# Side-chain changes in an antibody Fv modelled against a Bradyrhizobium histidine kinase

The surface covered by the antibody lay across several β-strands of a Bradyrhizobium histidine kinase and the loops adjoining them. It combined aromatic and aliphatic side chains with polar and charged groups.

Target sequence: MNINPASRIIAELRPKYEIKIDLDERCFLFPAGKSVSQLLLLSDGHTILIDAVYPFNQARTPPRLAALDLDDAREFGRRLVEAVHTARTQLVGTNGIRISINVIANGYHLQFGDMNAATELFLGTGCIWRVCQGLLRIVDLIAPIESN

Starting Fv: VH: EVQLQESGPSLVKPSQTLSLTCSVTGDSDSSGVMSWIRKFPGNKLEYMGYILSDRDIFYHPSLKSRISITRDTSKNQHYLQLSSVTTEDTATYYCANFLETYWGEGTLVTVSA VL: DIVLTQSPATLSVTPGDSVSLSCRASQSINNKVHWYQQKSHESPRLLIKYASQSVSGIPSRFSGSGSGTDFTLSINSVETEDFGMYFCQQFSVNPITFGGGTKLEIK

The two are predicted to dock like this:
């Protein structure tokens, strides 16, 4: 049986919002080191799903990285910025998922979930800013702050 | 499961260029990131460099003038070239994936006249 | 370059003993340390990630601790299959470096 965390969560959402974050070849999932061409952010207005997308014509669907509420998505964006500024590991999440953002010699290594079963994503330096931008965009779509 | 296999000559003469290939098999999810590490006689390990993309390659400073790490992602192959070798380059050469979760079997390269 | 100093260079033990292997960094590297085992005629095998994180498929007798500059690999009740070389690796800053290794051998 091919159990994909994204499959369990998708059954519970009817997406209203979608943001595609384009990545380059310096962003990949582990342990296989497979390049990730995009992150797909999907939301019903309450939960934000973060899915990886492999380059064109891949037969296998990568696992879902995270399902965040709005507060955790804001914190994730904030912690990505903090990781760049301080070069220190950051932690995100209090409500069912944990994300560690590890600063290493050649970029950022993110671990989503339990350490034994974590899905791991490497972000090259340039990719991390694209992820920050995408998170800000979908949060603003869902709950704009002082939009006028 | 990812499998890594180094290949190339086991004997190279001083001043020549050492050329090795790392082939990735067993899991189609493997892609374009790879590290090269060598182990000298006496069990000293040296991290030679890594490739994240064609534009994002790191070389150990002591090797920077002599080393080239490249890849062909369509063939699932990575390449190491080390020019102007001396007997001090005699070592077992390994390829490994990023964060060195999987290592190749290693290939002994002897540099001698 | 960050120098990792492993001690002792050789550790002679009897199966069943519990041992600790040291890795000391020349400057703080937070928790950016991996531990590897290399048995004779084999490739290195990852034992511990990020100083203390377990790795799937590694026996629970292996554990890691430490942060900053001082790191320890612990093997609780050494088995005959555990003899070989043990290396620490830092990946906090380039160049990525390894310690000189500790040889675990039968007494």
């Amino acid at each position: 049986m091919n159990i994909n965390p994204a499959s369990r969560i998708i059954a519970e959402l009817r997406p209203k919002y979608e943001i595609k974050i384009d990545l380059d070849e310096r962003c990949f999932l582990f342990p296989a080191g497979k390049s990730v061409s995009q992150l797909l952010l999907l939301s019903d207005g309450h939960t934000i799903l973060i899915d990886a997308v492999y380059p064109f014509n891949q037969a296998r669907t990568p696992p879902r990285l995270a399902a965040l509420d709005l507060d955790d998505a804001r914190e994730f964006g904030r912690r990505l910025v903090e990781a760049v500024h301080t070069a220190r590991t950051q932690l995100v999440g209090t409500n069912g998922i944990r994300i560690s953002i590890n600063v290493i010699a050649n970029g950022y290594h993110l671990q989503f979930g339990d350490m034994n079963a974590a899905t791991e994503l490497f972000l090259g330096t340039g990719c991390i800013w694209r992820v920050c931008q995408g998170l800000l965009r979908i949060v603003d779509l869902i709950a704009p702050i002082e939009s006028n | 499961e990812v499998q890594l296999q180094e290949s190339g000559p086991s004997l190279v003469k001083p001043s020549q260029t050492l050329s090795l290939t790392c082939s990735v098999t067993g899991d189609s999810d493997s892609s374009g990131v790879m590290s090269w590490i060598r182990k000298f006689p006496g069990n000293k390990l040296e991290y030679m460099g890594y490739i994240l993309s064609d534009r994002d390659i790191f070389y150990h400073p002591s090797l920077k003038s002599r080393i080239s790490i490249t890849r062909d992602t369509s063939k699932n192959q990575h390449y190491l070239q080390l020019s102007s070798v001396t007997t001090e380059d005699t070592a077992t050469y390994y390829c490994a994936n990023f964060l060195e979760t999987y290592w190749g079997e290693g290939t002994l390269v002897t540099v001698s006249a | 370059d960050i120098v990792l100093t492993q001690s002792p260079a050789t550790l002679s033990v009897t199966p069943g003993d519990s041992v600790s292997l040291s890795c000391r960094a020349s400057q703080s590297i937070n928790n950016k340390v991996h531990w590897y085992q290399q048995k004779s005629h084999e490739s290195p095998r990852l034992l511990i990630k990020y100083a203390s994180q377990s790795v799937s498929g590694i026996p629970s007798r292996f554990s890691g601790s430490g942060s900053g500059t001082d790191f320890t690999l612990s093997i609780n009740s050494v088995e005959t299959e555990d003899f070989g070389m043990y290396f620490c690796q830092q990946f906090s800053v380039n160049p990525i470096t390894f310690g000189g290794g500790t040889k675990l051998e039968i007494k």

All structures were predicted, and every effect described here reflects a computed assessment of the interface rather than a measurement. Antibody residues are marked HC (heavy chain) or LC (light chain) and numbered sequentially along each chain; unmarked residues belong to the target.

In the starting model, the HC loops covered Phe28, Phe30 and Phe122 and formed salt bridges with Arg26 and Arg60. The LC lay over the stretch from Asn102 to Ala105 and reached His109, Gln111 and Glu120.

## HC Asp29→Trp/LC Ser92→Trp

The mutant HC Asp29→Trp/LC Ser92→Trp was a far poorer predicted binder than the starting design. HC Asp29, in CDR-H1, had rested against Lys34 and paired with Arg60, while LC Ser92, in CDR-L3, had shared a backbone hydrogen bond with Ala105. The mutant could not be placed reliably on the target, so crowding by the two indoles and loss of the charge remained only possible explanations.

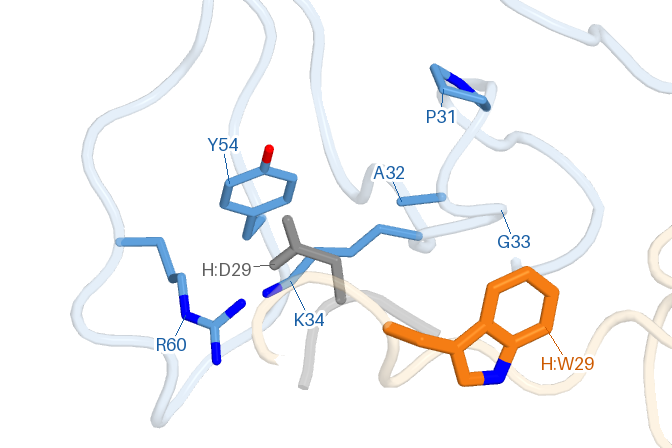
HC Asp29→Trp near Lys34 and Arg60, with the old side chain in gray, the new one in orange and target residues in blue. The close-ups each come from a single predicted structure, whose polar contacts are dashed; the description keeps to bonds found in a majority of the models.

## HC Ser30→Val/LC Tyr50→Pro

Predicted binding was greatly reduced by HC Ser30→Val/LC Tyr50→Pro. HC Ser30 had only grazed Ala32, whereas LC Tyr50, in CDR-L2, had lain against Asn102, Ile104 and His109 and hydrogen-bonded to the histidine. No dependable binding orientation emerged. Proline lacks both the aromatic ring and the hydroxyl, making the LC change the likelier cause, although it was not tested alone.

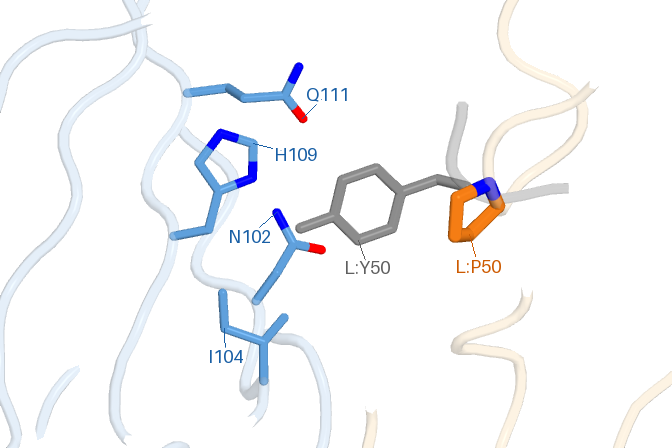
LC Tyr50→Pro with target residues Asn102, Ile104, His109 and Gln111.

## HC Asp29→Trp/LC Gln53→Trp

With HC Asp29→Trp/LC Gln53→Trp, the modelled interface deteriorated sharply. HC Trp29 gave up the Lys34 contact and the Arg60 salt bridge for a marginal approach to Gly33. In CDR-L2, LC Trp53 still met Gln111 and Met115 but lacked the glutamine's hydrogen bond to Gln111. Added bulk apparently did not compensate for the polar interactions at one or both sites.

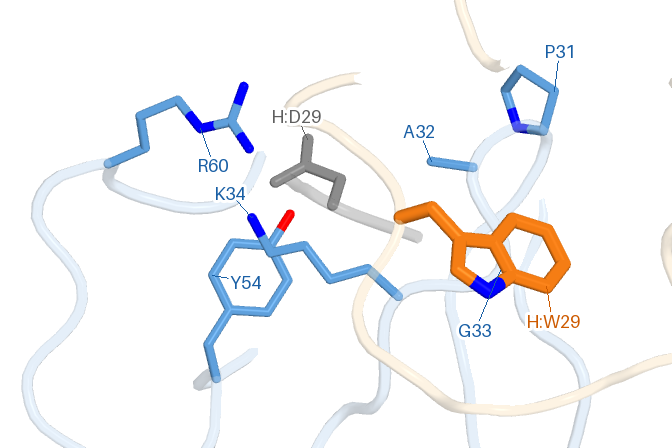
HC Asp29→Trp beside target residues Gly33, Lys34 and Arg60.

## HC Ser31→Gly/HC Ser53→Gly

HC Ser31→Gly/HC Ser53→Gly left predicted binding essentially unchanged, and the starting design was retained. The hydrogen bond from HC Ser31 to the Gly33 backbone disappeared, and packing between HC position 53, in CDR-H2, and Glu25 became marginal. HC Val2 also lost contact with Ala32. These interactions seemed to contribute little, perhaps because water can satisfy an exposed serine equally well.

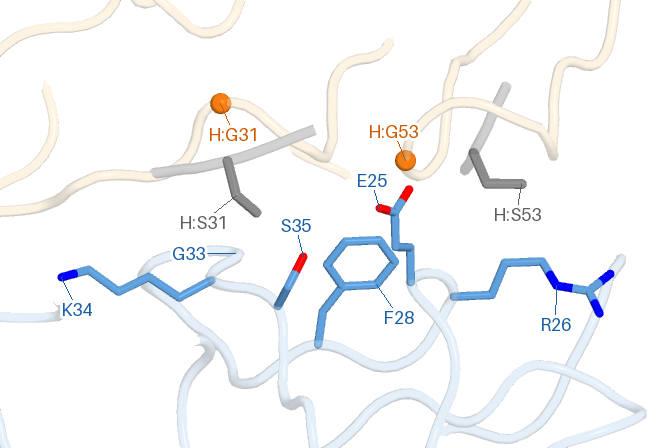
HC Ser31→Gly and HC Ser53→Gly with target residues Glu25, Phe28 and Gly33.

## HC Ser28→Gly/HC Val33→Pro

The CDR-H1 mutant HC Ser28→Gly/HC Val33→Pro was predicted to bind more tightly and became the best design so far. HC Val33 had contacted only Phe28, whereas the proline also reached Phe30 and Gly33. HC Gly28 lost a faint contact with Lys34. Elsewhere, HC Ser31 gained a hydrogen bond to Ser35 and HC Thr101 met Pro31, while HC Phe98 lost contact with Ile104.

Proline rings pack well against aromatic faces, and the glycine may have helped the loop adjust, but the two contributions were not separated.

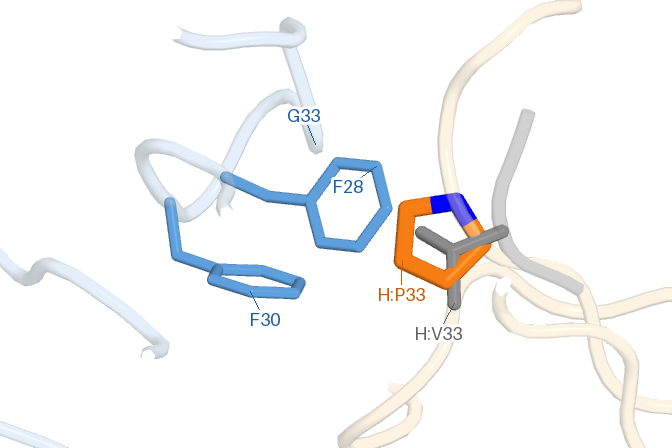
HC Val33→Pro with target residues Phe28, Phe30 and Gly33.

## HC Phe98→Leu

Predicted affinity increased with the single change HC Phe98→Leu, which was carried forward. At this CDR-H3 position, leucine kept the phenylalanine's contacts with Phe30 and Phe122 and also reached Asn106, although that contact did not persist in every model. A smaller, branched side chain may have fitted against the two target rings more easily than a third rigid ring, while preserving hydrophobic packing.

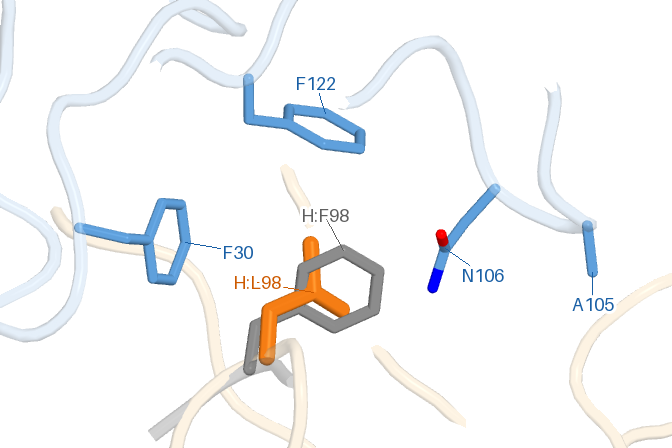
HC Phe98→Leu among target residues Phe30, Asn106 and Phe122.

## HC Tyr50→Arg/LC Tyr50→Arg

HC Tyr50→Arg/LC Tyr50→Arg gave a much poorer predicted binder than the best design so far. The HC tyrosine, in CDR-H2, had leaned on Asn106, and the LC tyrosine had covered Asn102, Ile104 and His109. The new complex was too uncertain for contacts to be assigned. Flexible cations, which are costly to bury, were plausibly poor replacements for one or both flat rings.

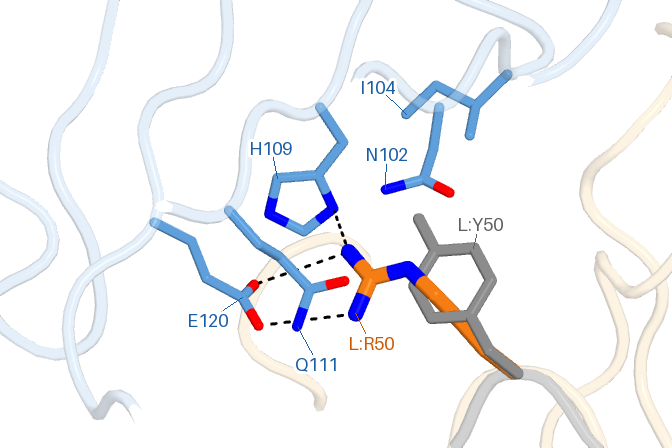
LC Tyr50→Arg with target residues Asn102, Ile104, His109 and Glu120.

## HC Ser53→His/HC Leu99→Trp

The mutant HC Ser53→His/HC Leu99→Trp was predicted to bind more weakly. HC His53 contacted Glu25 as the serine had. In CDR-H3, HC Trp99 kept the leucine's contact with Phe30 but exchanged His109 for Phe122, and a salt bridge appeared between HC Asp27 and Arg60. The indole may have been too large to sit where leucine did, though an effect of the histidine could not be excluded.

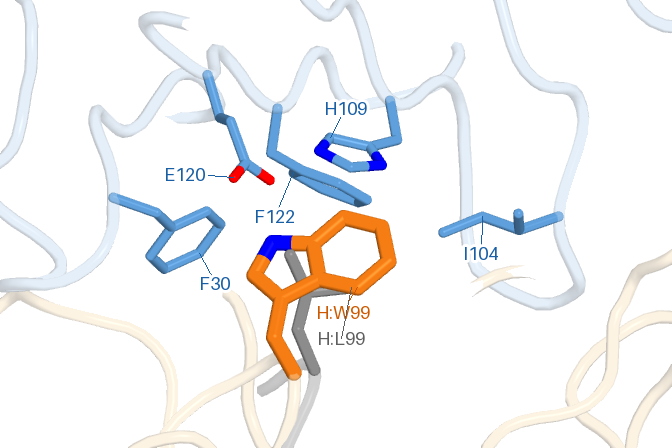
HC Leu99→Trp among target residues Phe30, His109 and Phe122.

## LC Tyr50→Phe/LC Asn94→Ala

Predicted affinity decreased steeply with LC Tyr50→Phe/LC Asn94→Ala. LC Phe50 remained against Asn102 and His109 but lost the His109 hydrogen bond and the Ile104 contact. LC position 94, in CDR-L3, only brushed Ala105 before and after. Nearby, LC Lys32 shifted its hydrogen bond from the Val103 backbone to Thr89 and met Asn102 and Ile104, while LC Ser92 lost its backbone bond to Ala105.

The pattern suggested that the tyrosine hydroxyl helped position the LC, although the alanine may also have contributed.

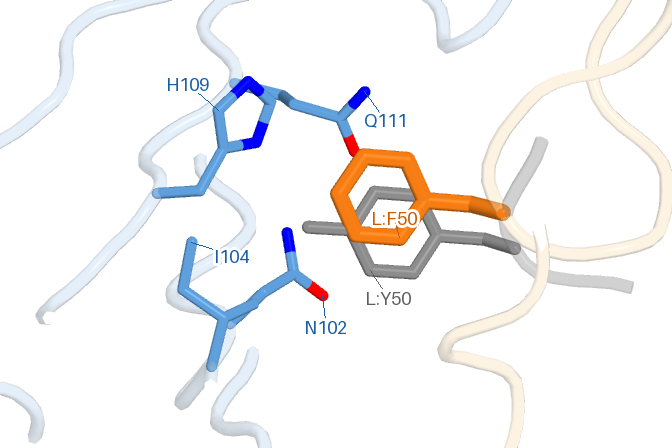
LC Tyr50→Phe beside target residues Asn102, Ile104 and His109.

## HC Pro33→Ile/HC Arg55→Lys

HC Pro33→Ile/HC Arg55→Lys reduced predicted binding. Isoleucine met Phe28 and Phe30 just as proline had, and neither residue at HC position 55, in CDR-H2, engaged the target consistently. HC Asp27 even gained a salt bridge with Arg60, and HC Leu52 a contact with Arg26. The contacts did not explain the decline; loss of proline's backbone restraint was one possibility.

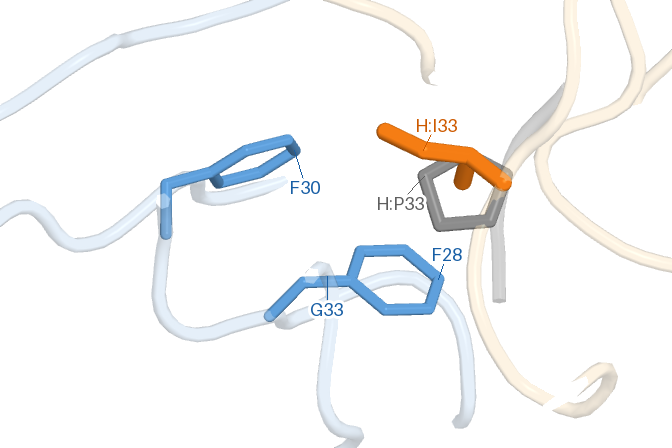
HC Pro33→Ile with target residues Phe28, Phe30 and Gly33.

## LC Val93→Arg

Predicted binding was about the same after LC Val93→Arg, and the change was not kept. Both side chains at this CDR-L3 position merely skimmed Ala105, so the new charge found no target partner. Neighbouring LC Ser92 lost its backbone hydrogen bond to Ala105, which suggested that this bond was dispensable.

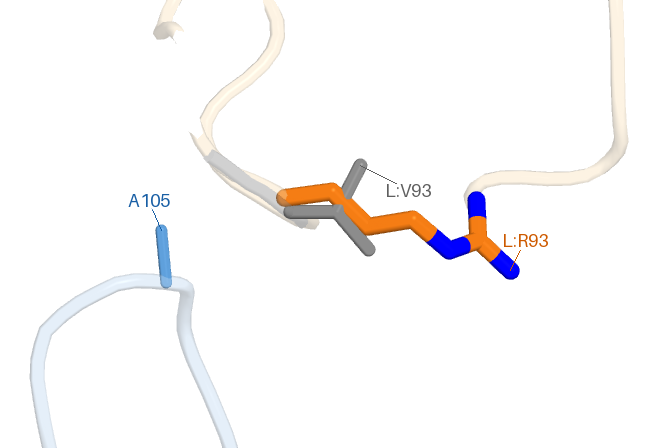
LC Val93→Arg beside target residue Ala105.

## LC Lys32→Asn/LC Phe91→Asn

The modelled interface improved with LC Lys32→Asn/LC Phe91→Asn, and this mutant became the best design so far. In CDR-L1, LC Asn32 retained the hydrogen bond to the Val103 backbone without the lysine's packing. In CDR-L3, LC Asn91 preserved both the Ile104 contact and the backbone bond to Ala105. New hydrogen bonds joined LC Asn30 to Arg88 and LC Asn31 to Thr89, while LC Ser92 lost its bond to Ala105.

Smaller, neutral side chains may have let CDR-L1 settle against the loop bearing the positively charged Arg88. Neither change could be credited alone.

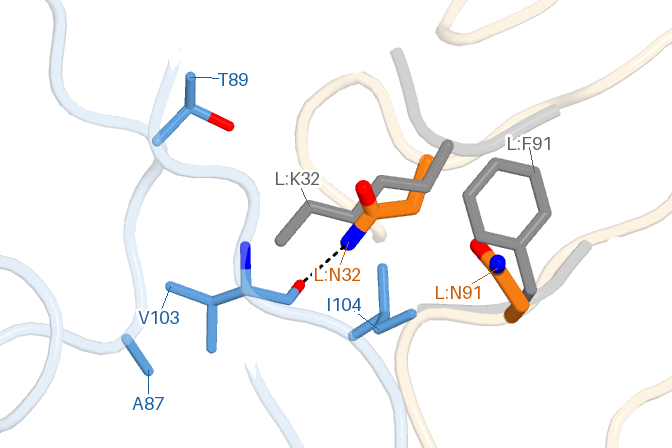
LC Lys32→Asn and LC Phe91→Asn with target residues Ala87, Thr89, Val103 and Ile104.

## HC Ser53→Thr

HC Ser53→Thr made no appreciable difference to predicted affinity and was not adopted. Threonine maintained the Glu25 contact and also touched Arg26. An extra methyl group probably gained little beside these flexible, charged loop residues.

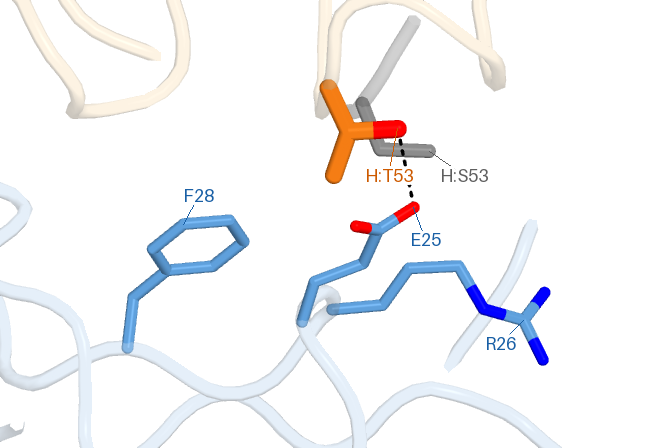
HC Ser53→Thr near target residues Glu25, Arg26 and Phe28.

## HC Asp27→Tyr/LC Asn32→Ala

The mutant HC Asp27→Tyr/LC Asn32→Ala was predicted to bind about as tightly as the best design so far, which it did not replace. In CDR-H1, HC Tyr27 traded glancing contacts with Ala32, Lys34 and Arg60 for firmer packing against Ala32, a contact that HC Val2 lost. LC Ala32 gave up the Val103 hydrogen bond and scarcely reached Ile104, while LC Ser92 regained its bond to Ala105. These gains and losses were presumably small or offsetting.

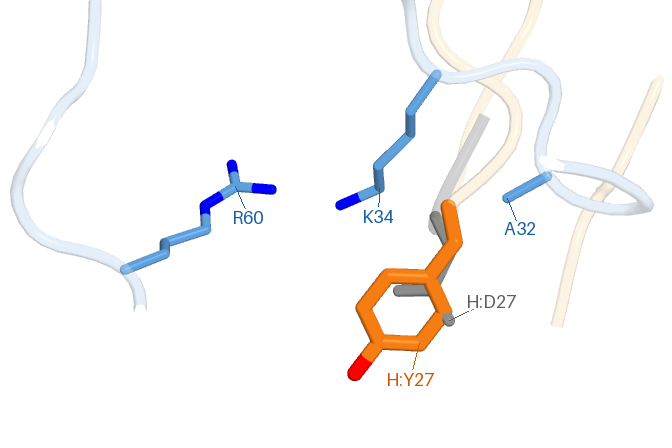
HC Asp27→Tyr with target residues Ala32, Lys34 and Arg60.

## HC Asp29→Thr/LC Asn32→Pro

Predicted affinity held steady with HC Asp29→Thr/LC Asn32→Pro, and neither change was retained. HC Thr29 lost the Lys34 contact and only grazed Ala32 and Gly33. LC Pro32 lay loosely by Val103 and Ile104 without the hydrogen bond, while LC Asn30 gained packing against Arg88. Neither HC Asp29 nor the Val103 bond appeared essential in this background.

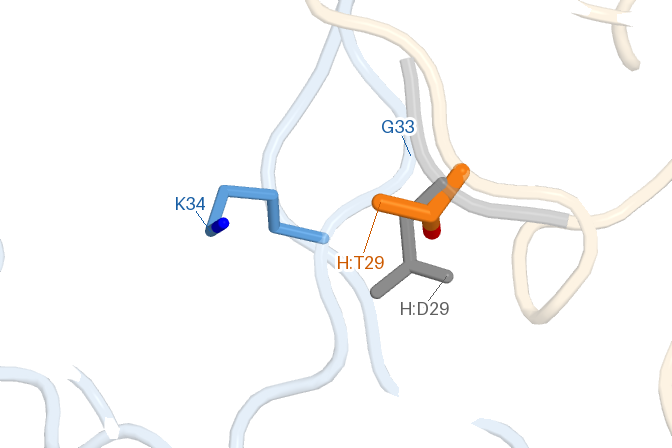
HC Asp29→Thr beside target residues Gly33 and Lys34.

## HC Leu52→Met/HC Phe58→Tyr

The CDR-H2 changes HC Leu52→Met/HC Phe58→Tyr gave a comparable predicted binder and were set aside. Methionine added Phe28 and Asn106 to the leucine's contacts with Arg26 and Phe122, whereas HC Tyr58 lost a slight contact with Asn106. The wider reach of methionine may have been offset by the cost of ordering its flexible side chain.

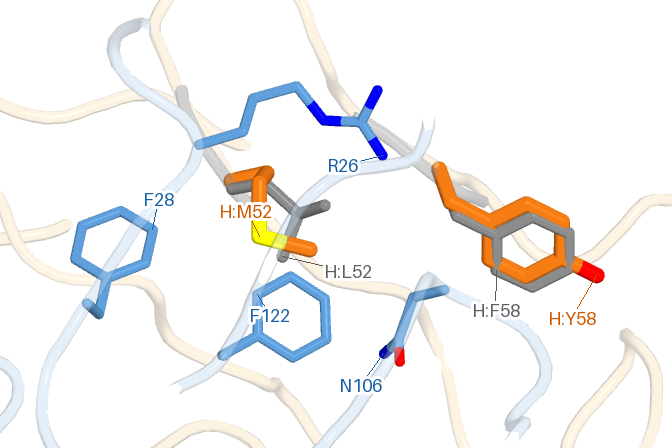
HC Leu52→Met and HC Phe58→Tyr with target residues Arg26, Phe28, Asn106 and Phe122.

## HC Leu52→Met

On its own, HC Leu52→Met left predicted binding effectively unchanged, so leucine was kept. Methionine again extended to Phe28 and Asn106, and HC Arg55 formed a salt bridge with Glu25. The additional contacts brought no evident benefit, making it unlikely that HC Tyr58 had masked a gain in the preceding mutant.

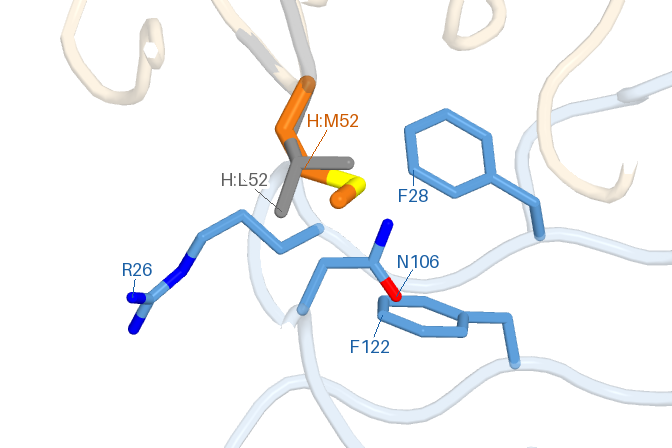
HC Leu52→Met among target residues Arg26, Phe28, Asn106 and Phe122.

## HC Ser28→Gly/HC Val33→Pro/HC Phe98→Leu/LC Lys32→Asn/LC Phe91→Asn

The best design overall combined these five changes. It was a far better predicted binder than the starting Fv, and its interface was modelled with confidence.

Final Fv: VH: EVQLQESGPSLVKPSQTLSLTCSVTGDGDSSGPMSWIRKFPGNKLEYMGYILSDRDIFYHPSLKSRISITRDTSKNQHYLQLSSVTTEDTATYYCANLLETYWGEGTLVTVSA VL: DIVLTQSPATLSVTPGDSVSLSCRASQSINNNVHWYQQKSHESPRLLIKYASQSVSGIPSRFSGSGSGTDFTLSINSVETEDFGMYFCQQNSVNPITFGGGTKLEIK

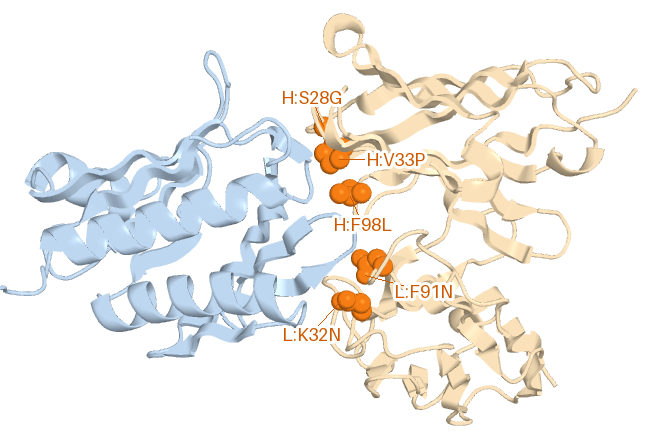
The whole final complex, with the target in pale blue, the antibody in pale orange and side chains that differ from the start as orange spheres.

Over the target's aromatic patch, the predictions favored compact hydrophobic side chains: HC Pro33 against Phe28 and Phe30, HC Leu98 against Phe30 and Phe122, and HC Leu99 against Phe30 and His109. Beside that patch, they favored tyrosine at LC position 50, supplying both a ring and a hydrogen bond to His109. Every mutant lacking it fared far worse, although each carried a second change.

Around this centre, the preferred model used polar interactions, with LC Asn30 and LC Asn31 bonding to the loop from Ala87 to Thr89, and HC Tyr50 and LC Asn94 to Asn106. Salt bridges from HC Asp56 to Arg26 and LC Lys49 to Glu120 were present but untested. Smaller, neutral residues were favored jointly at LC positions 32 and 91, with some latitude at the former.

Extra contacts at HC positions 52 and 53 offered no predicted gain. The predictions argued chiefly against replacing LC Tyr50 and against adding tryptophan at the sites tried, and favored a close fit to the target's phenylalanines over greater bulk.